# Fitting a nanobody to OsmC

The target is osmotically inducible protein OsmC from Actinomycetota. Its site is a surface of strands and a nearby loop, where acidic glutamates lie among small and nonpolar residues.

Target sequence: MSAARARVLEFGVSVDRDRISRSALGGSPIPREDEWWAEHLVLAGLVRCSLASMDYTAHRAGFEVVGAGEAHGTVTKREDDGRYAFVEVESHLEIELEPAPAAKVVRALIERAERGCFVGNSLTAEPRYRWTVNGEEIE

Starting nanobody: QVQLQESGGGLVQPGGSLRLSCAASGSSRPFSAMGWYRQPPGKQREWVATIFLGGLKLYADSVKGRFAISRDNAKNTVYLQMNDLKPEDTAVYYCNASRLKKESWGQGTQVTVSS

Predicted complex (target, then binder):
Amino acid sequence: MSAARARVLEFGVSVDRDRISRSALGGSPIPREDEWWAEHLVLAGLVRCSLASMDYTAHRAGFEVVGAGEAHGTVTKREDDGRYAFVEVESHLEIELEPAPAAKVVRALIERAERGCFVGNSLTAEPRYRWTVNGEEIE
Amino acid sequence: QVQLQESGGGLVQPGGSLRLSCAASGSSRPFSAMGWYRQPPGKQREWVATIFLGGLKLYADSVKGRFAISRDNAKNTVYLQMNDLKPEDTAVYYCNASRLKKESWGQGTQVTVSS
């Protein structure tokens, strides 16, 4: 996910009458709404986007990377317009990098990974990120 | 060579508790992920819980709220506290530990929940 030149990236999904969701690129459908609410899909998208951005950033810097994560969001009335929306979103990413980088390198990778996360950049409630790398929580 | 040894299994009545332990030997570095899987009688092995080196914990829906995973990194040991046990929790429980994409498995410990 490089931003060296401005590109237009397009994404599409469909949701049928049974609420089965399909990517325009194919793959296995996402199940019915009663197992996955829209808010869960947004939060899952955030975590997957953050992990994909870190995967890209870390690999470009010459590191092997694996990761997992979770996210939580709060929906209530926004103060500025009175509409219900996410007002808090937080995400915890647990990353392993090899070889183990110096602390300055870790912070640079995180900064780039957060900047490169399209889903995180698109939320009006800016996500609060917490990164743990090789067992160490990063400020 | 990495070896994982489970302990703490046994027979317990419904509603009871057990605490599983799994000690890793043969590695001086902590594992990035440690966790538990189980194989019920006549069924496929299924994931139960994972704890990451930084403290992130993930659980299967069937055990969330009843089981608690923890680890002691100095002892290279992972624990599974199992509360409010049900007959469907009966299984052989396997310890798993991984670093990057390489994983190791224990030999399993039997948990039986029966009246």
């Amino acid at each position: 996910m490089s931003a060296a030149r401005a590109r237009v990236l397009e994404f599409g999904v469909s949701v049928d009458r049974d609420r089965i969701s399909r990517s325009a690129l194919g793959g296995s459908p996402i199940p019915r709404e009663d197992e996955w609410w829209a808010e869960h899909l947004v939060l899952a998208g955030l975590v997957r986007c953050s992990l994909a951005s870190m995967d890209y950033t870390a690999h470009r810097a010459g590191f092997e990377v694996v990761g997992a994560g979770e996210a939580h969001g709060t929906v209530t009335k926004r103060e500025d317009d009175g509409r219900y929306a996410f007002v808090e979103v937080e995400s915890h990413l647990e990353i392993e990098l090899e070889p183990a980088p110096a602390a300055k390198v870790v912070r640079a990778l995180i900064e780039r990974a957060e900047r490169g996360c399209f889903v995180g950049n698109s939320l009006t409630a800016e996500p609060r990120y917490r990164w743990t790398v090789n067992g160490e929580e990063i400020e | 060579q990495v070896q994982l040894q489970e302990s703490g299994g046994g027979l317990v009545q419904p509603g009871g508790s057990l605490r599983l332990s799994c000690a890793a030997s043969g590695s001086s570095r902590p594992f990035s992920a440690m966790g538990w899987y189980r194989q019920p009688p006549g069924k496929q092995r299924e994931w139960v819980a994972t704890i990451f080196l930084g403290g992130l914990k993930l659980y299967a829906d069937s055990v969330k709220g009843r089981f608690a995973i923890s680890r002691d990194n100095a002892k290279n040991t992972v624990y599974l506290q199992m509360n409010d046990l049900k007959p469907e929790d009966t299984a052989v429980y396997y310890c798993n530990a991984s670093r990057l994409k390489k994983e190791s498995w224990g030999q399993g410990t039997q948990v039986t929940v029966s009246s």

All structures and outcomes here come from computation, and none is measured experimentally. Residues are numbered sequentially along each chain, not by an antibody scheme.

The nanobody starts with all three binding loops, or CDRs, engaged. In CDR1, Ser32 hydrogen-bonds to target Glu96. In CDR2, Phe52, Gly54 and Leu56 gather around target Glu94, while Leu53 touches the nearby loop. In CDR3, Leu100 meets target Glu96 and Glu98, and Lys101 meets target Val66. Each variant is made from and compared with the current lead, the best design so far.

## The CDR2 and CDR3 contacts

What happens with arginine in place of Gly54 and tyrosine in place of Leu56? Computed binding drops sharply. Gly54 makes a backbone hydrogen bond to target Glu94, and Leu56 lies across target Ala68, Gly69, Glu70 and Glu94. Larger side chains may crowd this patch, but the variant cannot be placed reliably.

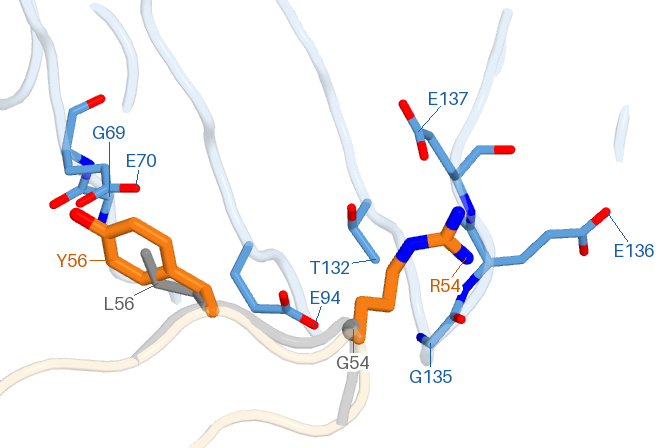
Arg54 and Tyr56 are overlaid on the earlier pose near target Gly69, Glu70 and Glu94, with old side chains gray, new ones orange and target residues blue. In every panel, a dashed line is a polar contact in that particular model; the text counts only contacts that most of the models share.

How does methionine in place of Leu100 fare? It brings a predicted gain and becomes the current lead. Met100 keeps leucine's backbone hydrogen bond to target Glu96 and its packing against Glu96 and Glu98, then adds target Glu64, Val65 and Val66. Its longer, flexible, nonpolar chain probably helps it reach the valines.

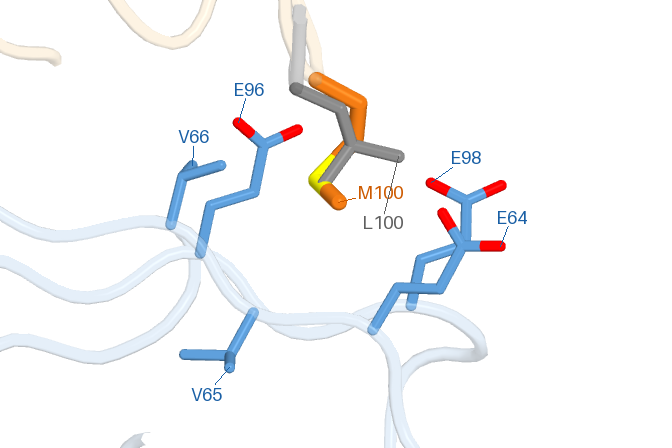
Methionine in place of Leu100 appears with target Glu64, Val65, Val66, Glu96 and Glu98.

What about asparagine in place of Leu56 and lysine in place of Met100? The predicted loss is large. Both original side chains offer nonpolar surface to the target strands, which polar replacements may do poorly. No dependable complex emerges to show which substitution matters.

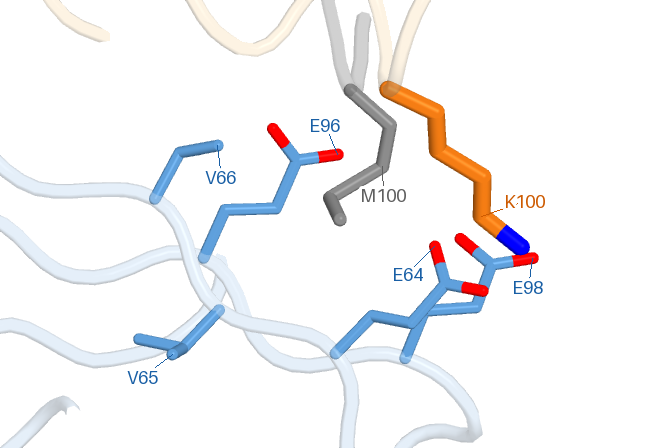
Lys100 is overlaid on the earlier pose near target Val66, Glu96 and Glu98.

What follows from valine in place of Phe52 and serine in place of Gly54? This variant scores far below the current lead. Valine may fall short of target Ala68 and Glu94, which Phe52 touches, or serine may disturb glycine's backbone bond to Glu94. The new contacts are unknown.

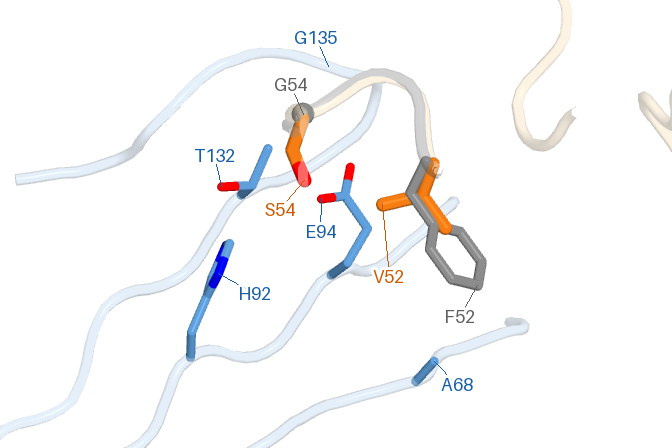
Val52 and Ser54 are overlaid on the earlier pose near target Ala68 and Glu94.

How does CDR3 take tyrosine in place of Met100 and leucine in place of Lys101? The predicted effect is strongly negative. Both original residues touch target Val66, and the replacements might fit that surface less well, though their placement is too uncertain to tell.

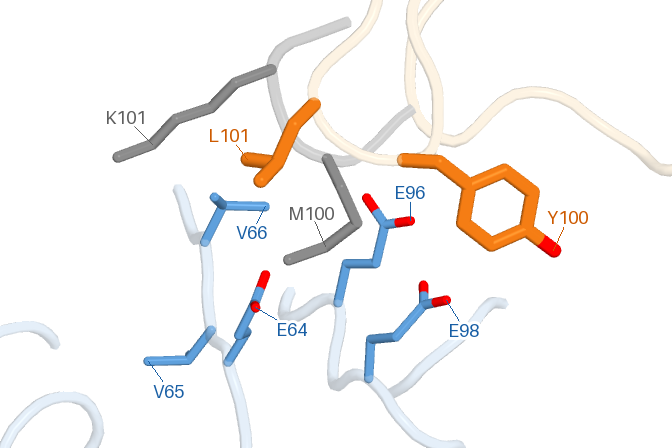
Tyr100 and Leu101 are overlaid on the earlier pose near target Val65, Val66 and Glu96.

What comes of arginine in place of Gly54 and tryptophan in place of Leu58? Computed binding falls steeply. Leu58 only grazes target Ala68 and Gly69, while Gly54 bonds to target Glu94. Added bulk is a possible cause, but there is no trustworthy arrangement to inspect.

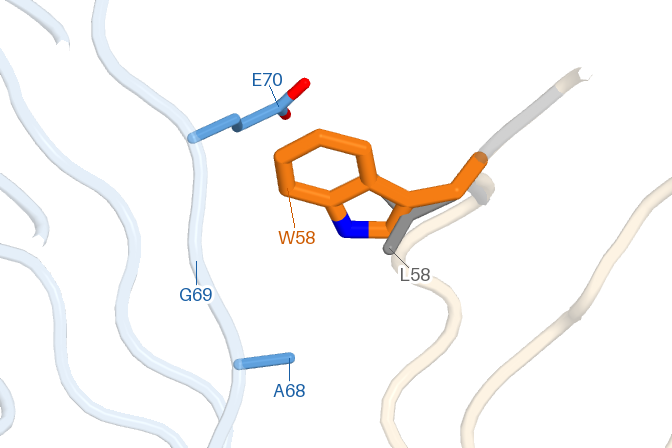
Trp58 is overlaid on the earlier pose near target Ala68, Gly69 and Glu70.

And threonine in place of Leu58, alone? It is predicted to bind more weakly. Leucine's light touch on target Ala68 and Gly69 disappears, perhaps because threonine is shorter. The binder's Met100 also loses target Val66, so a substitution in one loop can affect another.

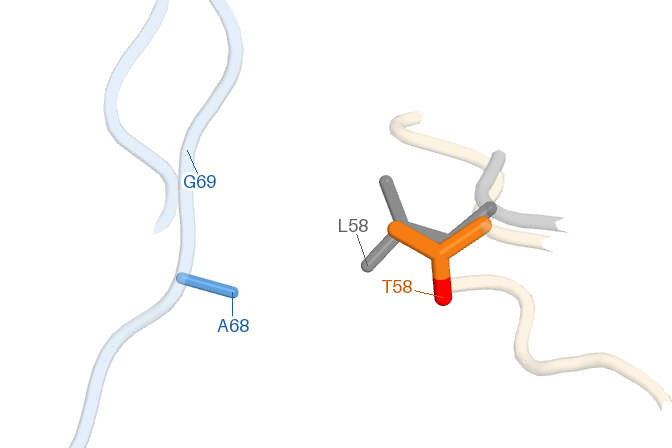
Threonine in place of Leu58 appears beside target Ala68 and Gly69.

What do phenylalanine in place of Leu58 and arginine in place of Met100 do? They bring a large predicted loss. Arginine might seem suited to target Glu64, Glu96 and Glu98, but Met100 also covers valines, and Leu58 brushes target Ala68 and Gly69. With the new geometry uncertain, neither substitution can be singled out.

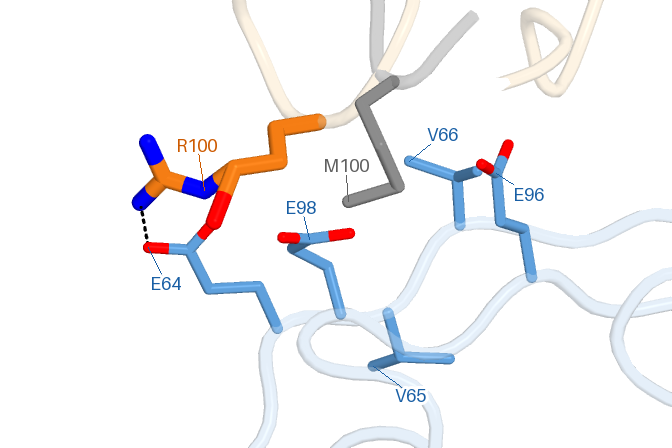
Arginine in place of Met100 appears with target Glu64, Val66, Glu96 and Glu98.

## CDR2 and the strands around target Glu94

How do leucine in place of Phe52 and methionine in place of Leu56 compare? Computed binding goes up, and both join Met100 in the current lead. Leu52 keeps target Glu94 but gives up Ala68. Met56 retains target Ala68, Gly69, Glu70 and Glu94, adds His92 and Leu93, and gains a backbone hydrogen bond to Glu94. A smaller residue beside a more flexible one may let the loop settle closer, but their contributions cannot be separated.

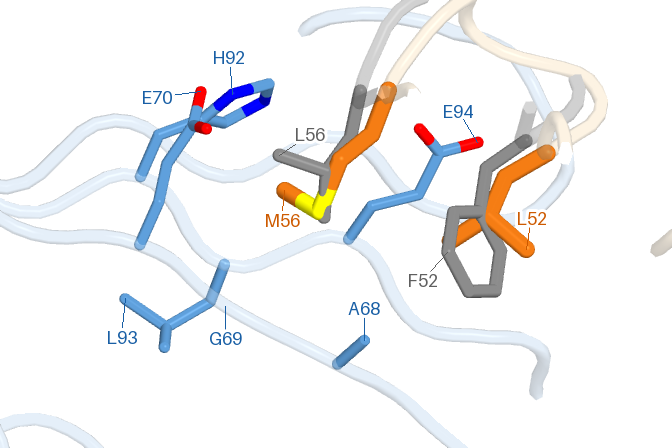
Leu52 and Met56 appear with target Ala68, Gly69, Glu70, His92, Leu93 and Glu94.

What is the effect of tyrosine in place of Leu52 and histidine in place of Met56? The variant is predicted to bind far more weakly. Rigid, more polar rings may be unable to copy the packing of Leu52 and Met56 around target Glu94, although the modelled complex is too doubtful to confirm this.

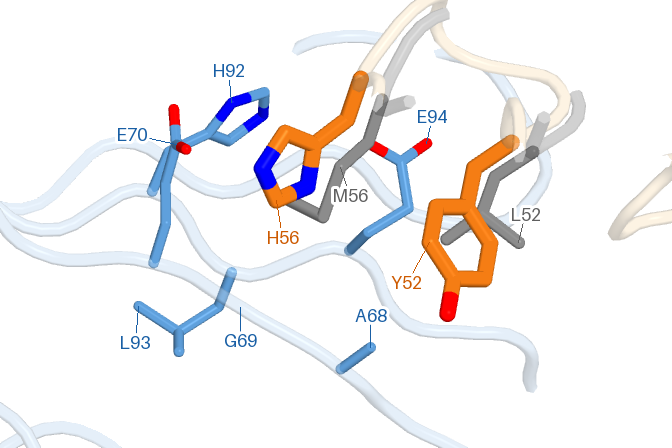
Tyr52 and His56 appear with target Ala68, His92 and Glu94.

What if histidine in place of Met56 comes with glycine in place of Met100? It scores far below the current lead. Glycine removes the side chain covering target Val65 and Val66, and histidine alters the one spanning target Ala68 and His92. Either could be costly, and no reliable placement distinguishes them.

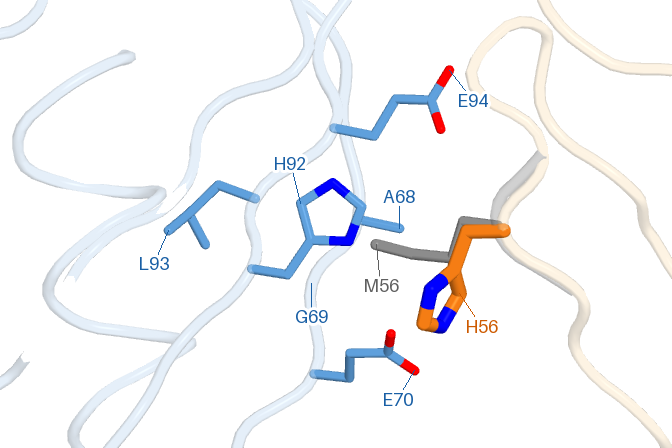
His56 is overlaid on the earlier pose near target Ala68, His92 and Glu94.

Where does valine in place of Leu58 leave the design? The predicted effect is strongly negative. Leucine's faint contact with target Ala68 is gone. Like threonine, valine is short and branches next to the backbone, which may suit this position poorly. So small a contact change does not explain the size of the loss.

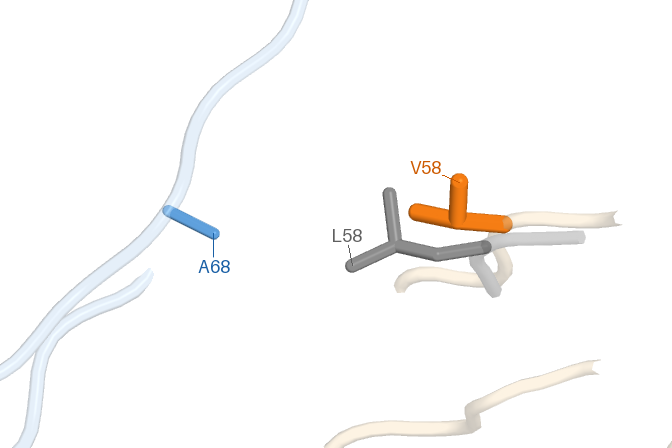
Valine in place of Leu58 appears beside target Ala68.

What does phenylalanine in place of Met56 change? Computed binding goes down. The ring keeps the backbone bond to target Glu94 and most of the packing, but misses target Leu93. A flexible chain plausibly follows this surface better than a flat ring.

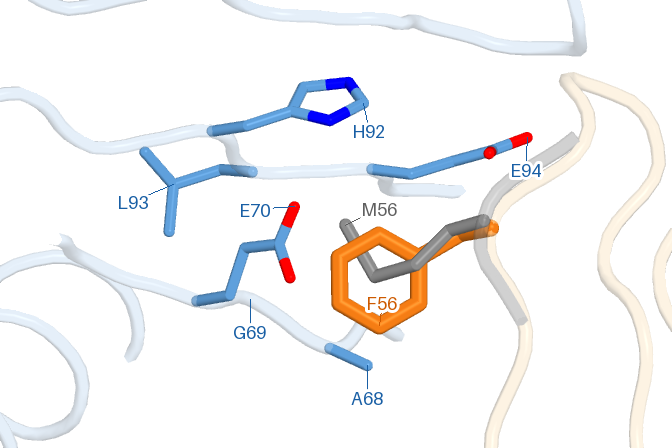
Phenylalanine in place of Met56 appears with target Ala68, His92, Leu93 and Glu94.

## Across the three CDRs

How does CDR1 respond to aspartate in place of Ser28? Predicted binding is essentially unchanged, and the current lead stays. Neither residue makes lasting contact with the target, so the added charge probably sits too far away to matter.

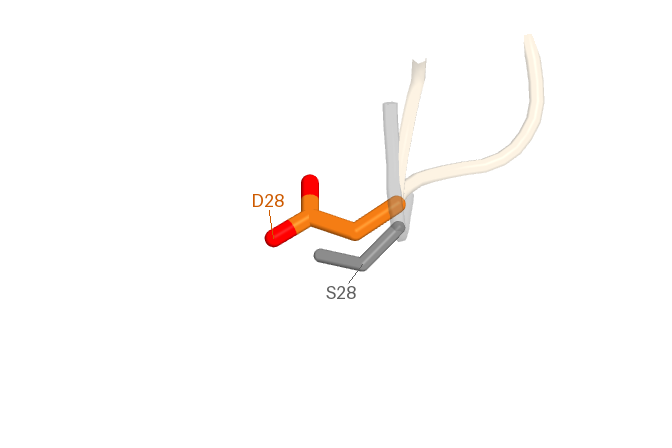
Aspartate in place of Ser28 appears with no target residue close enough to draw.

What about arginine in place of Lys101? It scores about level with the current lead and is not kept. Arginine preserves the contact with target Val66 and adds a hydrogen bond to the backbone of target Val65. An extra bond need not bring a predicted gain.

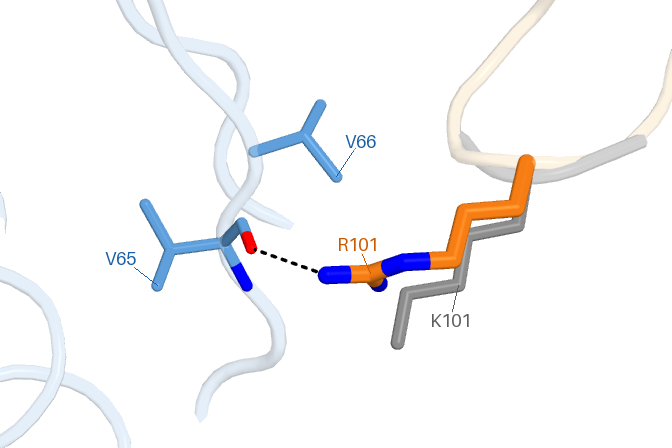
Arginine in place of Lys101 appears beside target Val65 and Val66.

What results from methionine in place of Leu52 and arginine in place of Gly54? There is a large predicted loss. Both original residues engage target Glu94, and the variant has no dependable placement. Every variant replacing Gly54 fares similarly, suggesting a need for glycine's small size or backbone freedom, though each also carries another substitution.

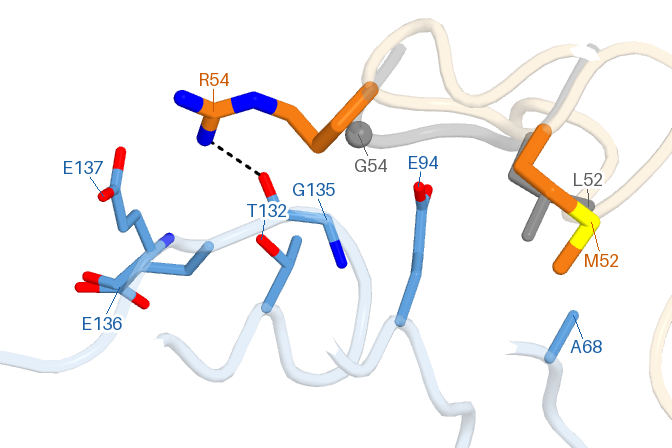
Met52 and Arg54 appear with target Ala68, Glu94, Thr132 and Gly135.

How do arginine in place of Leu53 and glutamine in place of Leu58 fare? The variant is predicted to bind more tightly and becomes the current lead. Where Leu53 rests against target Gly135, Arg53 forms a salt bridge with target Glu96, and both touches target Asn134 and hydrogen-bonds to its backbone. Gln58 trades a faint touch on target Ala68 for a hydrogen bond to the backbone of target Gly69. The binder's Ser32 and Met100 lose their hydrogen bonds to Glu96, so the new polar contacts together appear to outweigh that cost.

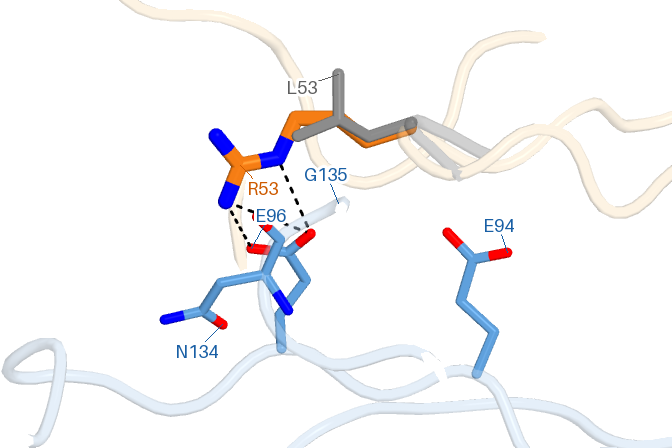
Arginine in place of Leu53 appears with target Glu94, Glu96, Asn134 and Gly135.

## The whole interface

The best design carries Leu52, Arg53, Met56, Gln58 and Met100. It is predicted to bind far more tightly than the starting nanobody, and its interface is modelled with confidence.

Final nanobody: QVQLQESGGGLVQPGGSLRLSCAASGSSRPFSAMGWYRQPPGKQREWVATILRGGMKQYADSVKGRFAISRDNAKNTVYLQMNDLKPEDTAVYYCNASRMKKESWGQGTQVTVSS

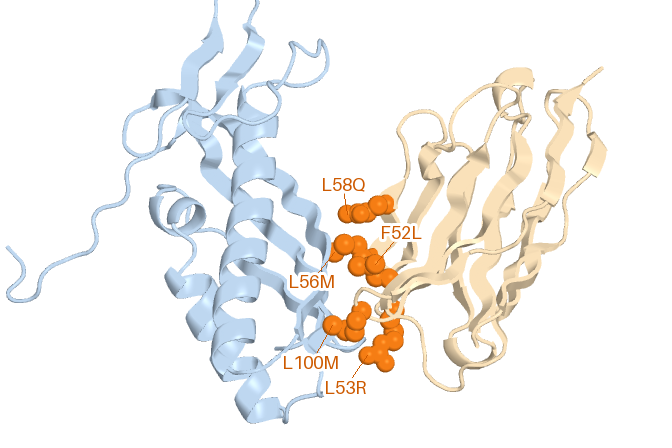
The final complex shows the target in pale blue and the binder in pale orange, with side chains that differ from the start as orange spheres.

The predictions favor flexible, nonpolar side chains on this target's strands, despite its many glutamates: methionine at binder position 100 over target Val65 and Val66, and methionine at 56 with leucine at 52 around target Glu94. They favor keeping binder Gly54 and its backbone bond to Glu94. Polar residues with specific partners are favored as a pair: arginine at 53 for target Glu96 and Asn134, and glutamine at 58 for target Gly69. Lysine and arginine serve about equally at binder position 101.

Single substitutions argue against short, branched residues at binder position 58 and phenylalanine at 56. Less directly, paired substitutions argue against replacing Gly54, putting polar residues at 56 or aromatic rings at 58, and exchanging Met100 for a positive charge, tyrosine or glycine.